Student: The target is a Mycobacterium hydroxylase, or possibly one domain of it: MTAPKSPAPPAATSEQLTDSVSSGVSADHPGVNELFALLAYGEVAAFYRLTDEARMAPNLRGRINMASMAAAEMNHYEVLRDSLERRGVDVVPAMTKYASALENYHRG

The starting design is a 94-residue minibinder: SIRRIRLDIYIDKDGDIEVEYTDANGKTIEDDEGVEAFSRPAQEIQDGVDAWERGEAEMLSFDKEKLDDNTLEYTVVFEDENGDKNEYVVTYKR

Predicted starting complex, target first:
């Protein structure tokens, strides 16, 4: 028997389903995007921290190890960025409220 | 049977960004090891949210709290297929 796998019918968007909230959080909880942006900011912070440590490493093996870990942090940032973009959120503006409090302490 | 992980992102007195990770036993992992370890629970949170959005997992709660004028805290709890709960607390302090 060969039933073709049809594409799923146009799914009702998760935004249209709300009523059965007895078992969990609504699929469109607004804080999720904020949390992802904060985590993305944390990944970038981890990257900077590890690059600083790599620059101070006492030998080449240590420098390479730290740089490799830093690269992994940026990879994790990219996964979060892509997830936010699927949700219609530009990651850089979403993170900027956390970063600008840090990066703009200097006055012209 | 609640596994609780804590991630703290904050600005130190010199204006530098710091991250800390506190594991399920309540031990804060410091220095480079803590920074490296940050990504693991962050990835777990992302995976949990993605599964929840696909209807493949349960998010039991999501809370955002402003602890003070400079501190935000997010708490999310996921339930796995065994009924075990994983709680993640993520704070930002400026």
């Amino acid at each position: 028997m060969t039933a073709p796998k049809s594409p799923a019918p146009p799914a009702a968007t998760s935004e249209q389903l709300t009523d059965s909230v007895s078992s969990g959080v609504s699929a469109d909880h607004p804080g999720v995007n904020e949390l992802f942006a904060l985590l993305a900011y944390g990944e970038v912070a981890a990257f900077y921290r590890l690059t600083d440590e790599a620059r101070m490493a006492p030998n080449l093996r240590g420098r390479i190890n730290m740089a490799s870990m830093a690269a992994a942090e940026m990879n994790h940032y990219e996964v979060l960025r892509d997830s936010l973009e699927r949700r219609g959120v530009d990651v850089v503006p979403a993170m900027t409220k956390y970063a600008s409090a840090l990066e703009n302490y200097h006055r012209g | 049977s609640i596994r609780r992980i804590r991630l703290d992102i904050y600005i130190d007195k010199d204006g530098d960004i710091e991250v800390e990770y506190t594991d399920a036993n309540g031990k804060t992992i410091e220095d480079d090891e803590g920074v490296e370890a940050f990504s693991r629970p962050a990835q777990e949170i992302q995976d949990g949210v993605d599964a929840w959005e696909r209807g493949e997992a349960e998010m039991l709660s999501f809370d955002k709290e402003k602890l003070d004028d400079n501190t935000l805290e997010y708490t999310v709890v996921f339930e796995d297929e065994n009924g075990d709960k994983n709680e993640y607390v993520v704070t930002y302090k400026r």

Where do they meet?

Tutor: Mainly on the target's helices. The binder's helix and sheet cover a nonpolar stretch including target V32, L35, F36, L38 and L39, with charged residues such as E43, R49 and R87 nearby. Every structure and every effect on binding here is computed, and none is measured. Mutations always belong to the binder, and the residues they contact belong to the target.

Student: Take Q43M+Y92F. Q43 grazes H76, while Y92 lies against L38, Y41 and Y98 and hydrogen-bonds to the Y98 backbone. What happens?

Tutor: It scores above the start and becomes the running best. The binder shifts, and M43 reaches H76, V79 and L80, while F92 keeps only L38 and Y98. Methionine's flexible, nonpolar chain plausibly suits that patch, though either mutation could be responsible.

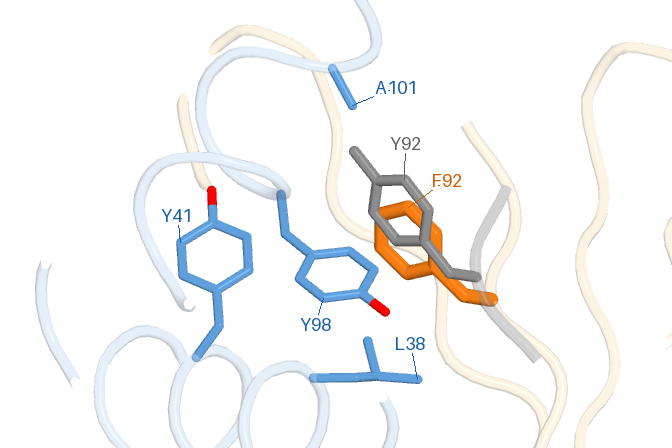
Y92F near target L38, Y41 and Y98, with the old side chain gray, the new one orange and target residues blue. Only one of the repeated predictions is pictured each time, with dashes for its possible hydrogen bonds; the discussion ignores those that don't recur across predictions.

Student: And S61Q+F62Y? S61 has no lasting contact, and F62 rests on H29, G31, V32 and L35.

Tutor: This scores below the running best. Q61 stays clear of the target, and Y62 contacts only G31, hydrogen-bonding to its backbone. That bond may not repay the lost nonpolar contact.

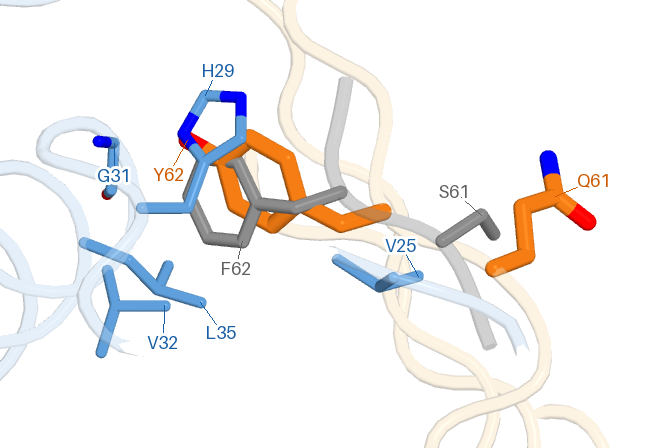
S61Q+F62Y, with target V25, H29, G31, V32 and L35.

Student: In I17K+S39K, I17 touches G42, A45 and R49, and S39 hydrogen-bonds to E43, E73 and H76. How do lysines fare?

Tutor: The variant scores below the running best. In a shifted pose, K17 lies against Y41 and A45, and K39 has no steady partner. Despite the acids nearby, lysine may be too long to replace serine's close bonds.

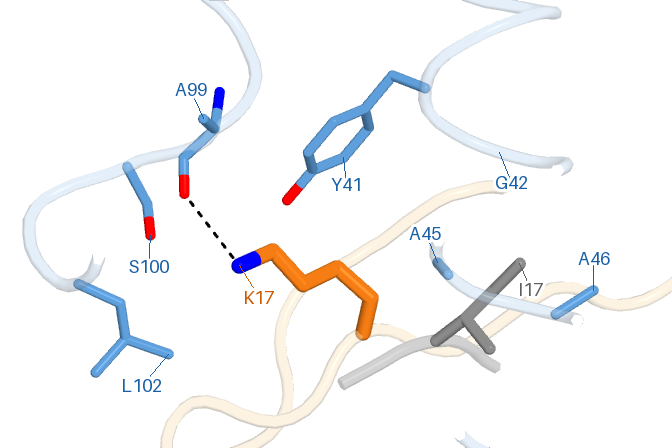
I17K beside target Y41, G42, A45 and A46.

Student: What about E36Q+F92D? E36 touches M69, and F92 touches L38 and Y98.

Tutor: It scores above the running best and takes its place. Q36 keeps M69, adds L50 and hydrogen-bonds to target E53. D92 keeps both neighbors and hydrogen-bonds to Y98, while binder I11 gains Y98 and G15 bonds to Y41. A neutral amide probably suits E53 better than another acid, but the credit can't be divided.

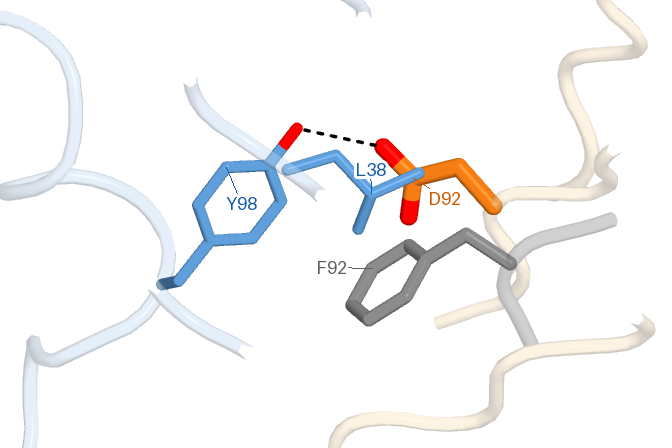
F92D with target L38 and Y98.

Student: Now A42E+D92F. A42 sits against L39, and D92 has that bond to Y98.

Tutor: That scores far below the running best. E42 still touches L39 but brings its charge close to target E43, a likely repulsion. F92 lacks the bond to Y98, and the binder moves, pulling I11 and G15 away from Y41.

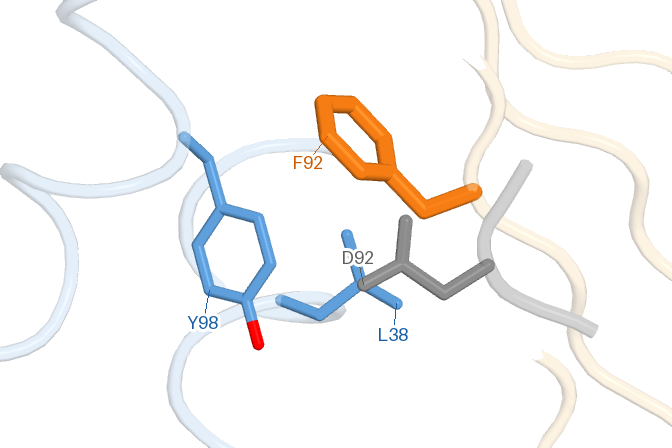
D92F with target L38 and Y98.

Student: And A42E+Y74F, where A42 meets L39 and Y74 meets E34 and L35?

Tutor: It scores below the running best. F74 adds L38, but E42 again sits near E43 and the pose moves. Both variants with E42 lose, which suggests a poor site for an acid.

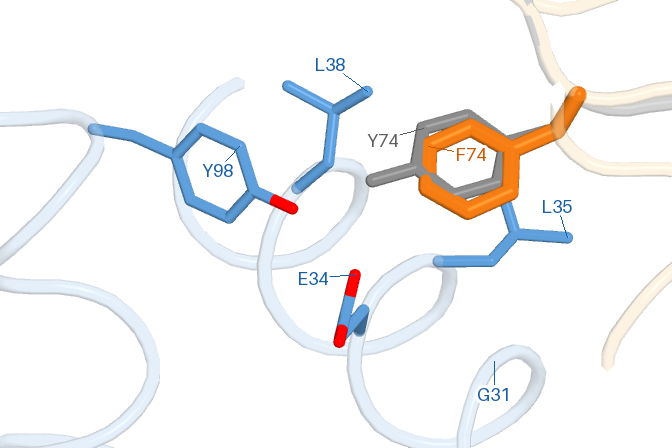
Y74F near target E34, L35 and L38, with the old binder laid onto the new pose.

Student: Consider I17K+Q36E. I17 touches G42 and A45, and its backbone bonds to R49. Q36 touches L50 and M69 and bonds to E53.

Tutor: The pair scores below the running best. With the binder displaced, K17 touches only Y41, and E36 only M69. Isoleucine probably suits the small, nonpolar G42 and A45 better, and glutamate likely makes a poor partner for E53.

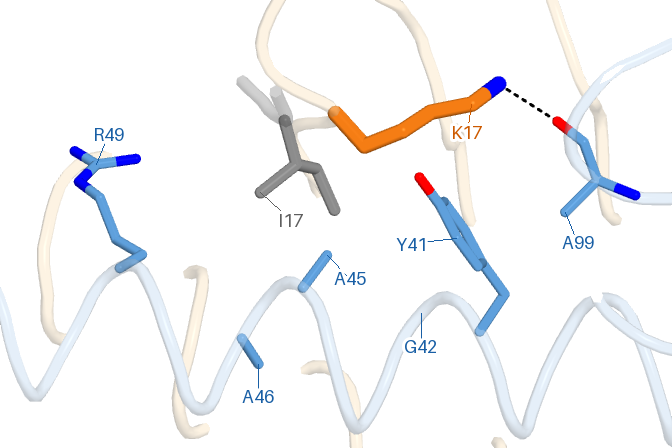
I17K near target Y41, G42, A45 and R49.

Student: What of D16R+R40H? D16 only brushes Y41, and R40 has no steady partner.

Tutor: It scores far below the running best. R16 forms a salt bridge with D52, and H40 hydrogen-bonds to E43, but the binder shifts and I11 and G15 lose their hold. The new bonds may come at the expense of the earlier fit.

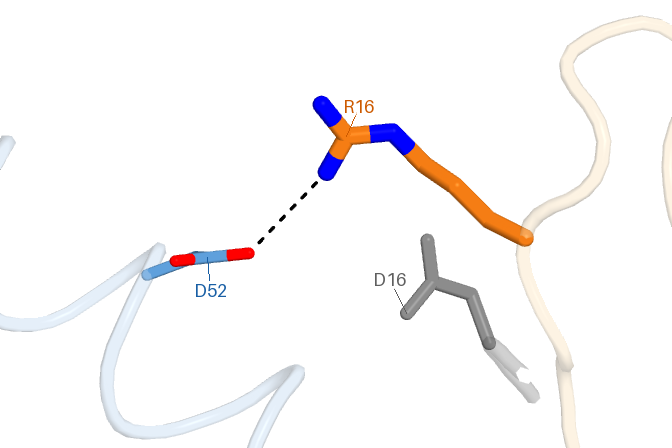
D16R and target D52, with the old binder laid onto the new pose.

Student: In D31P+K64V, D31 is a loop residue without lasting contacts, and K64 forms a salt bridge with E34. Any change?

Tutor: It scores about level with the running best, which stays. P31 remains clear of the target, V64 skims L17 and G31, and a shift also breaks the salt bridges to R49. The bridge to E34 seems dispensable, though the contacts don't explain why these losses cost so little.

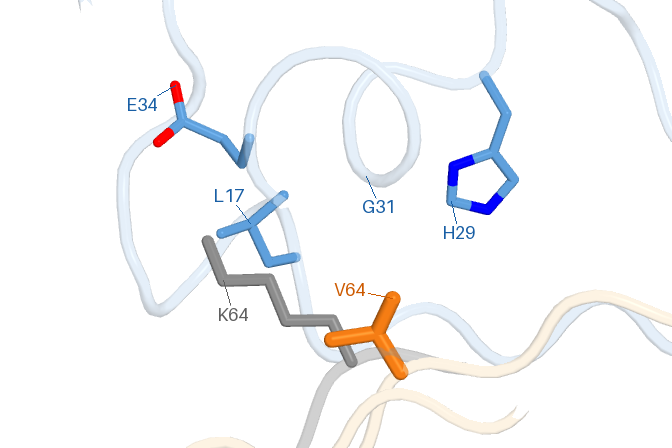
K64V near target L17, G31 and E34.

Student: How about S39Y+F62Q? S39 bonds to E43, E73 and H76, and F62 covers V25, H29, G31, V32 and L35.

Tutor: This scores far below the running best, and the binder can't be placed reliably, so there are no new contacts to read. Tyrosine may crowd serine's polar site, and glutamine may be a poor substitute for a nonpolar ring.

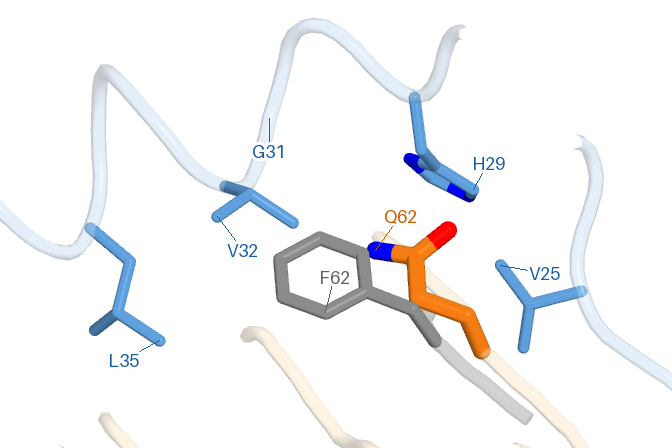
F62Q near target V25, V32 and L35, with the variant laid onto the earlier design's pose.

Student: And L7W+Y74L? L7 has no regular contact, and Y74 lies against E34 and L35.

Tutor: The result scores below the running best. W7 reaches L38, and L74 keeps only L35. The pose shifts, with I9 leaving L38 and I11 leaving Y41 and Y98, so the bulky tryptophan may displace contacts more than add to them.

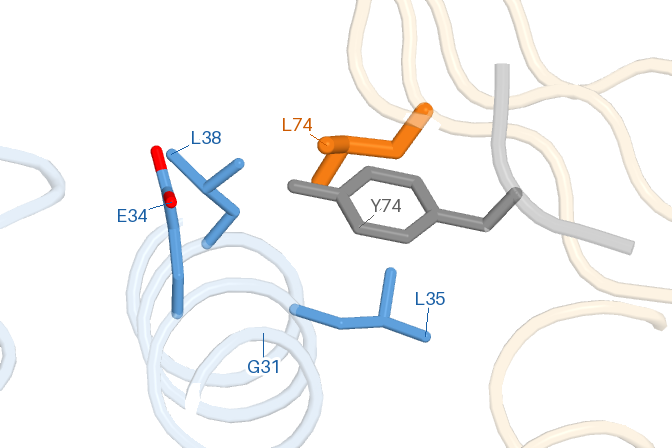
Y74L near target E34, L35 and L38.

Student: Take D16V+F62D, with D16 grazing Y41 and F62 on the patch around V32.

Tutor: It scores far below the running best. The binder moves, and V16 just reaches H106. D62 hydrogen-bonds to H29 and the G31 backbone but gives up V25, V32 and L35, probably because a charge suits those nonpolar residues poorly.

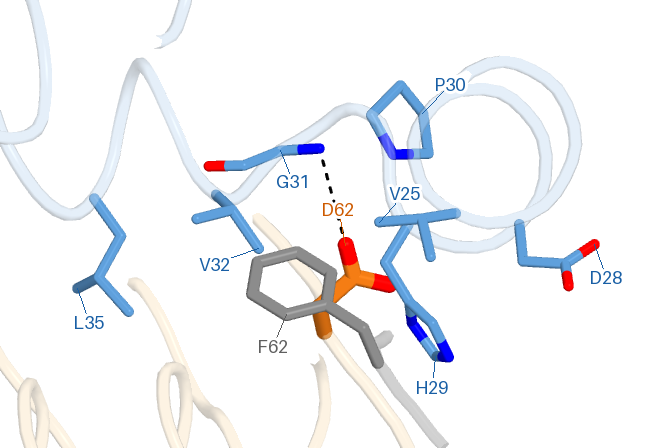
F62D near target V25, H29, G31, V32 and L35.

Student: And D16S+F62Y, starting from those same contacts?

Tutor: That scores below the running best. S16 still grazes Y41. Y62 keeps most of the patch and bonds to the G31 backbone, but loses L35, while D92 loses Y98. Both variants with Y62 lose L35, hinting that the hydroxyl draws the ring out of place.

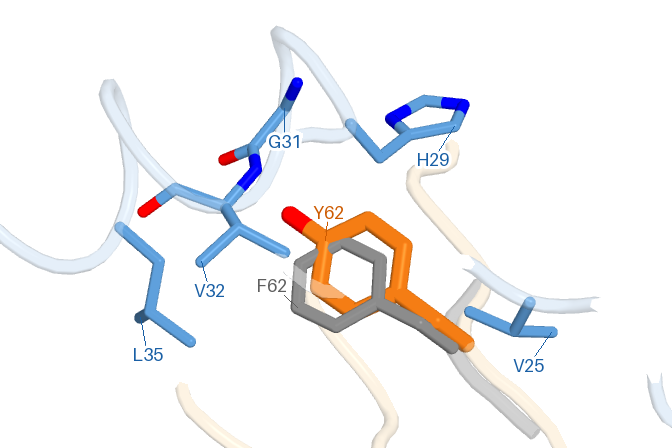
F62Y with target V25, H29, G31, V32 and L35.

Student: What does I9A+K64Y do? I9 rests on L38, and K64 pairs with E34.

Tutor: It scores below the running best. A9 hardly reaches L38, and Y64 trades the salt bridge for contact with G31. Since the bridge also disappears in the level-scoring variant with V64, the shortened side chain at 9 is a reasonable suspect, though tyrosine could contribute.

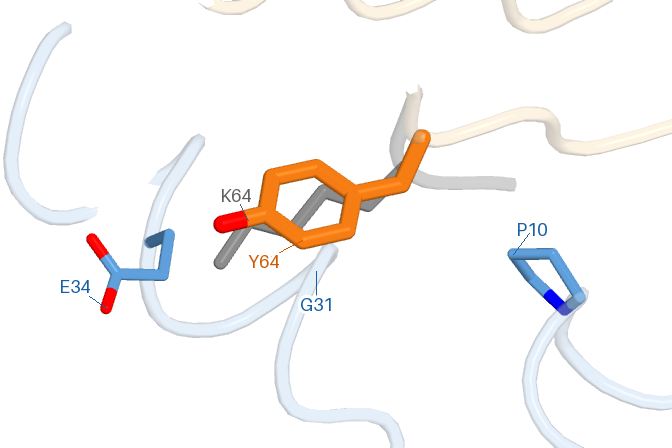
K64Y near target P10, G31 and E34.

Student: In V35A+L60T, V35 lies against A46 and R49, and L60 skims S23 and V25. How does that go?

Tutor: The variant scores below the running best. A35 only grazes A46, T60 loses touch, E18 loses its bridge to R49, and D92 leaves Y98. Alanine is probably too small to fill valine's space.

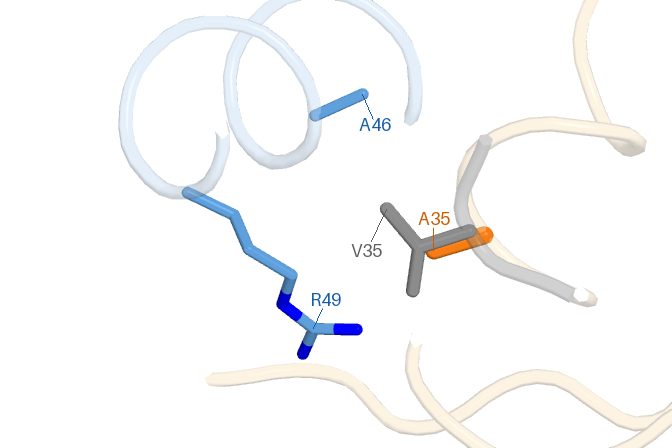
V35A with target A46 and R49.

Student: And K13R+F62S? K13 brushes S100 and A101, and F62 covers its patch from V25 to L35.

Tutor: It scores far below the running best. R13 brushes A101, and S62 makes only glancing contact with V25 and V32. The binder shifts, loosening S39, A42 and M43 too. Losing the ring likely removes an anchor.

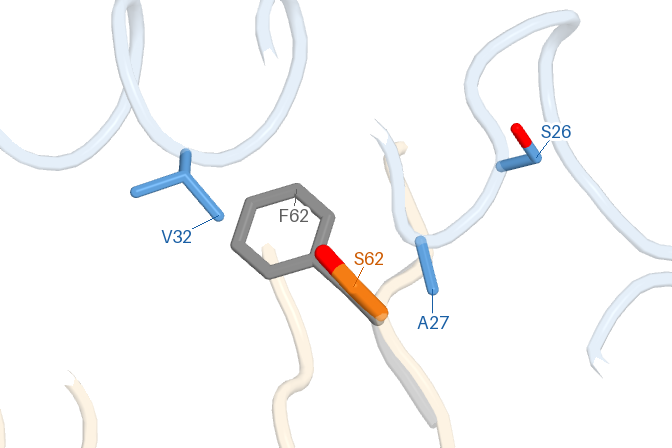
F62S near target S26, A27 and V32, with the old binder laid onto the new pose.

Student: Which design comes out best overall?

Tutor: The one carrying E36Q+Q43M+Y92D, which scores above the start and has a confidently predicted interface: SIRRIRLDIYIDKDGDIEVEYTDANGKTIEDDEGVQAFSRPAMEIQDGVDAWERGEAEMLSFDKEKLDDNTLEYTVVFEDENGDKNEYVVTDKR

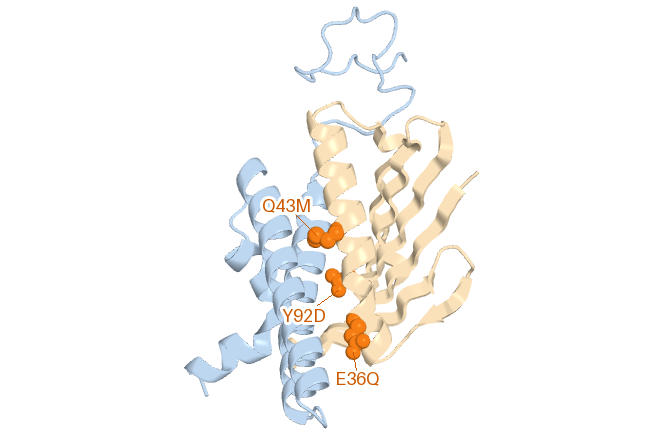
The final complex, with the target pale blue, the binder pale orange and side chains that differ from the start as orange spheres.

Student: So what does this target want from a binder?

Tutor: The predictions favor well-fitted nonpolar side chains: F62 over V25, V32 and L35, I9 on L38, I17 on G42 and A45, V35 on A46, and M43 against H76, V79 and L80. Position 62 has the most consistent evidence, since every replacement loses, especially those without a ring.

Among polar contacts, they favor a small serine at 39 for E43, E73 and H76, a neutral glutamine at 36 beside target E53, and an aspartate at 92 bonding to Y98. Binder D50 and E53 also pair with the target's arginine patch at R86 and R87, though no variant tests them.

They disfavor an acid at 42, lysine at 17, long or bulky residues at 39, and alanine at 9 or 35. New contacts that dislodge I11 and G15 from Y41 also fare poorly. Because the mutations come in pairs, each single-position preference remains an inference.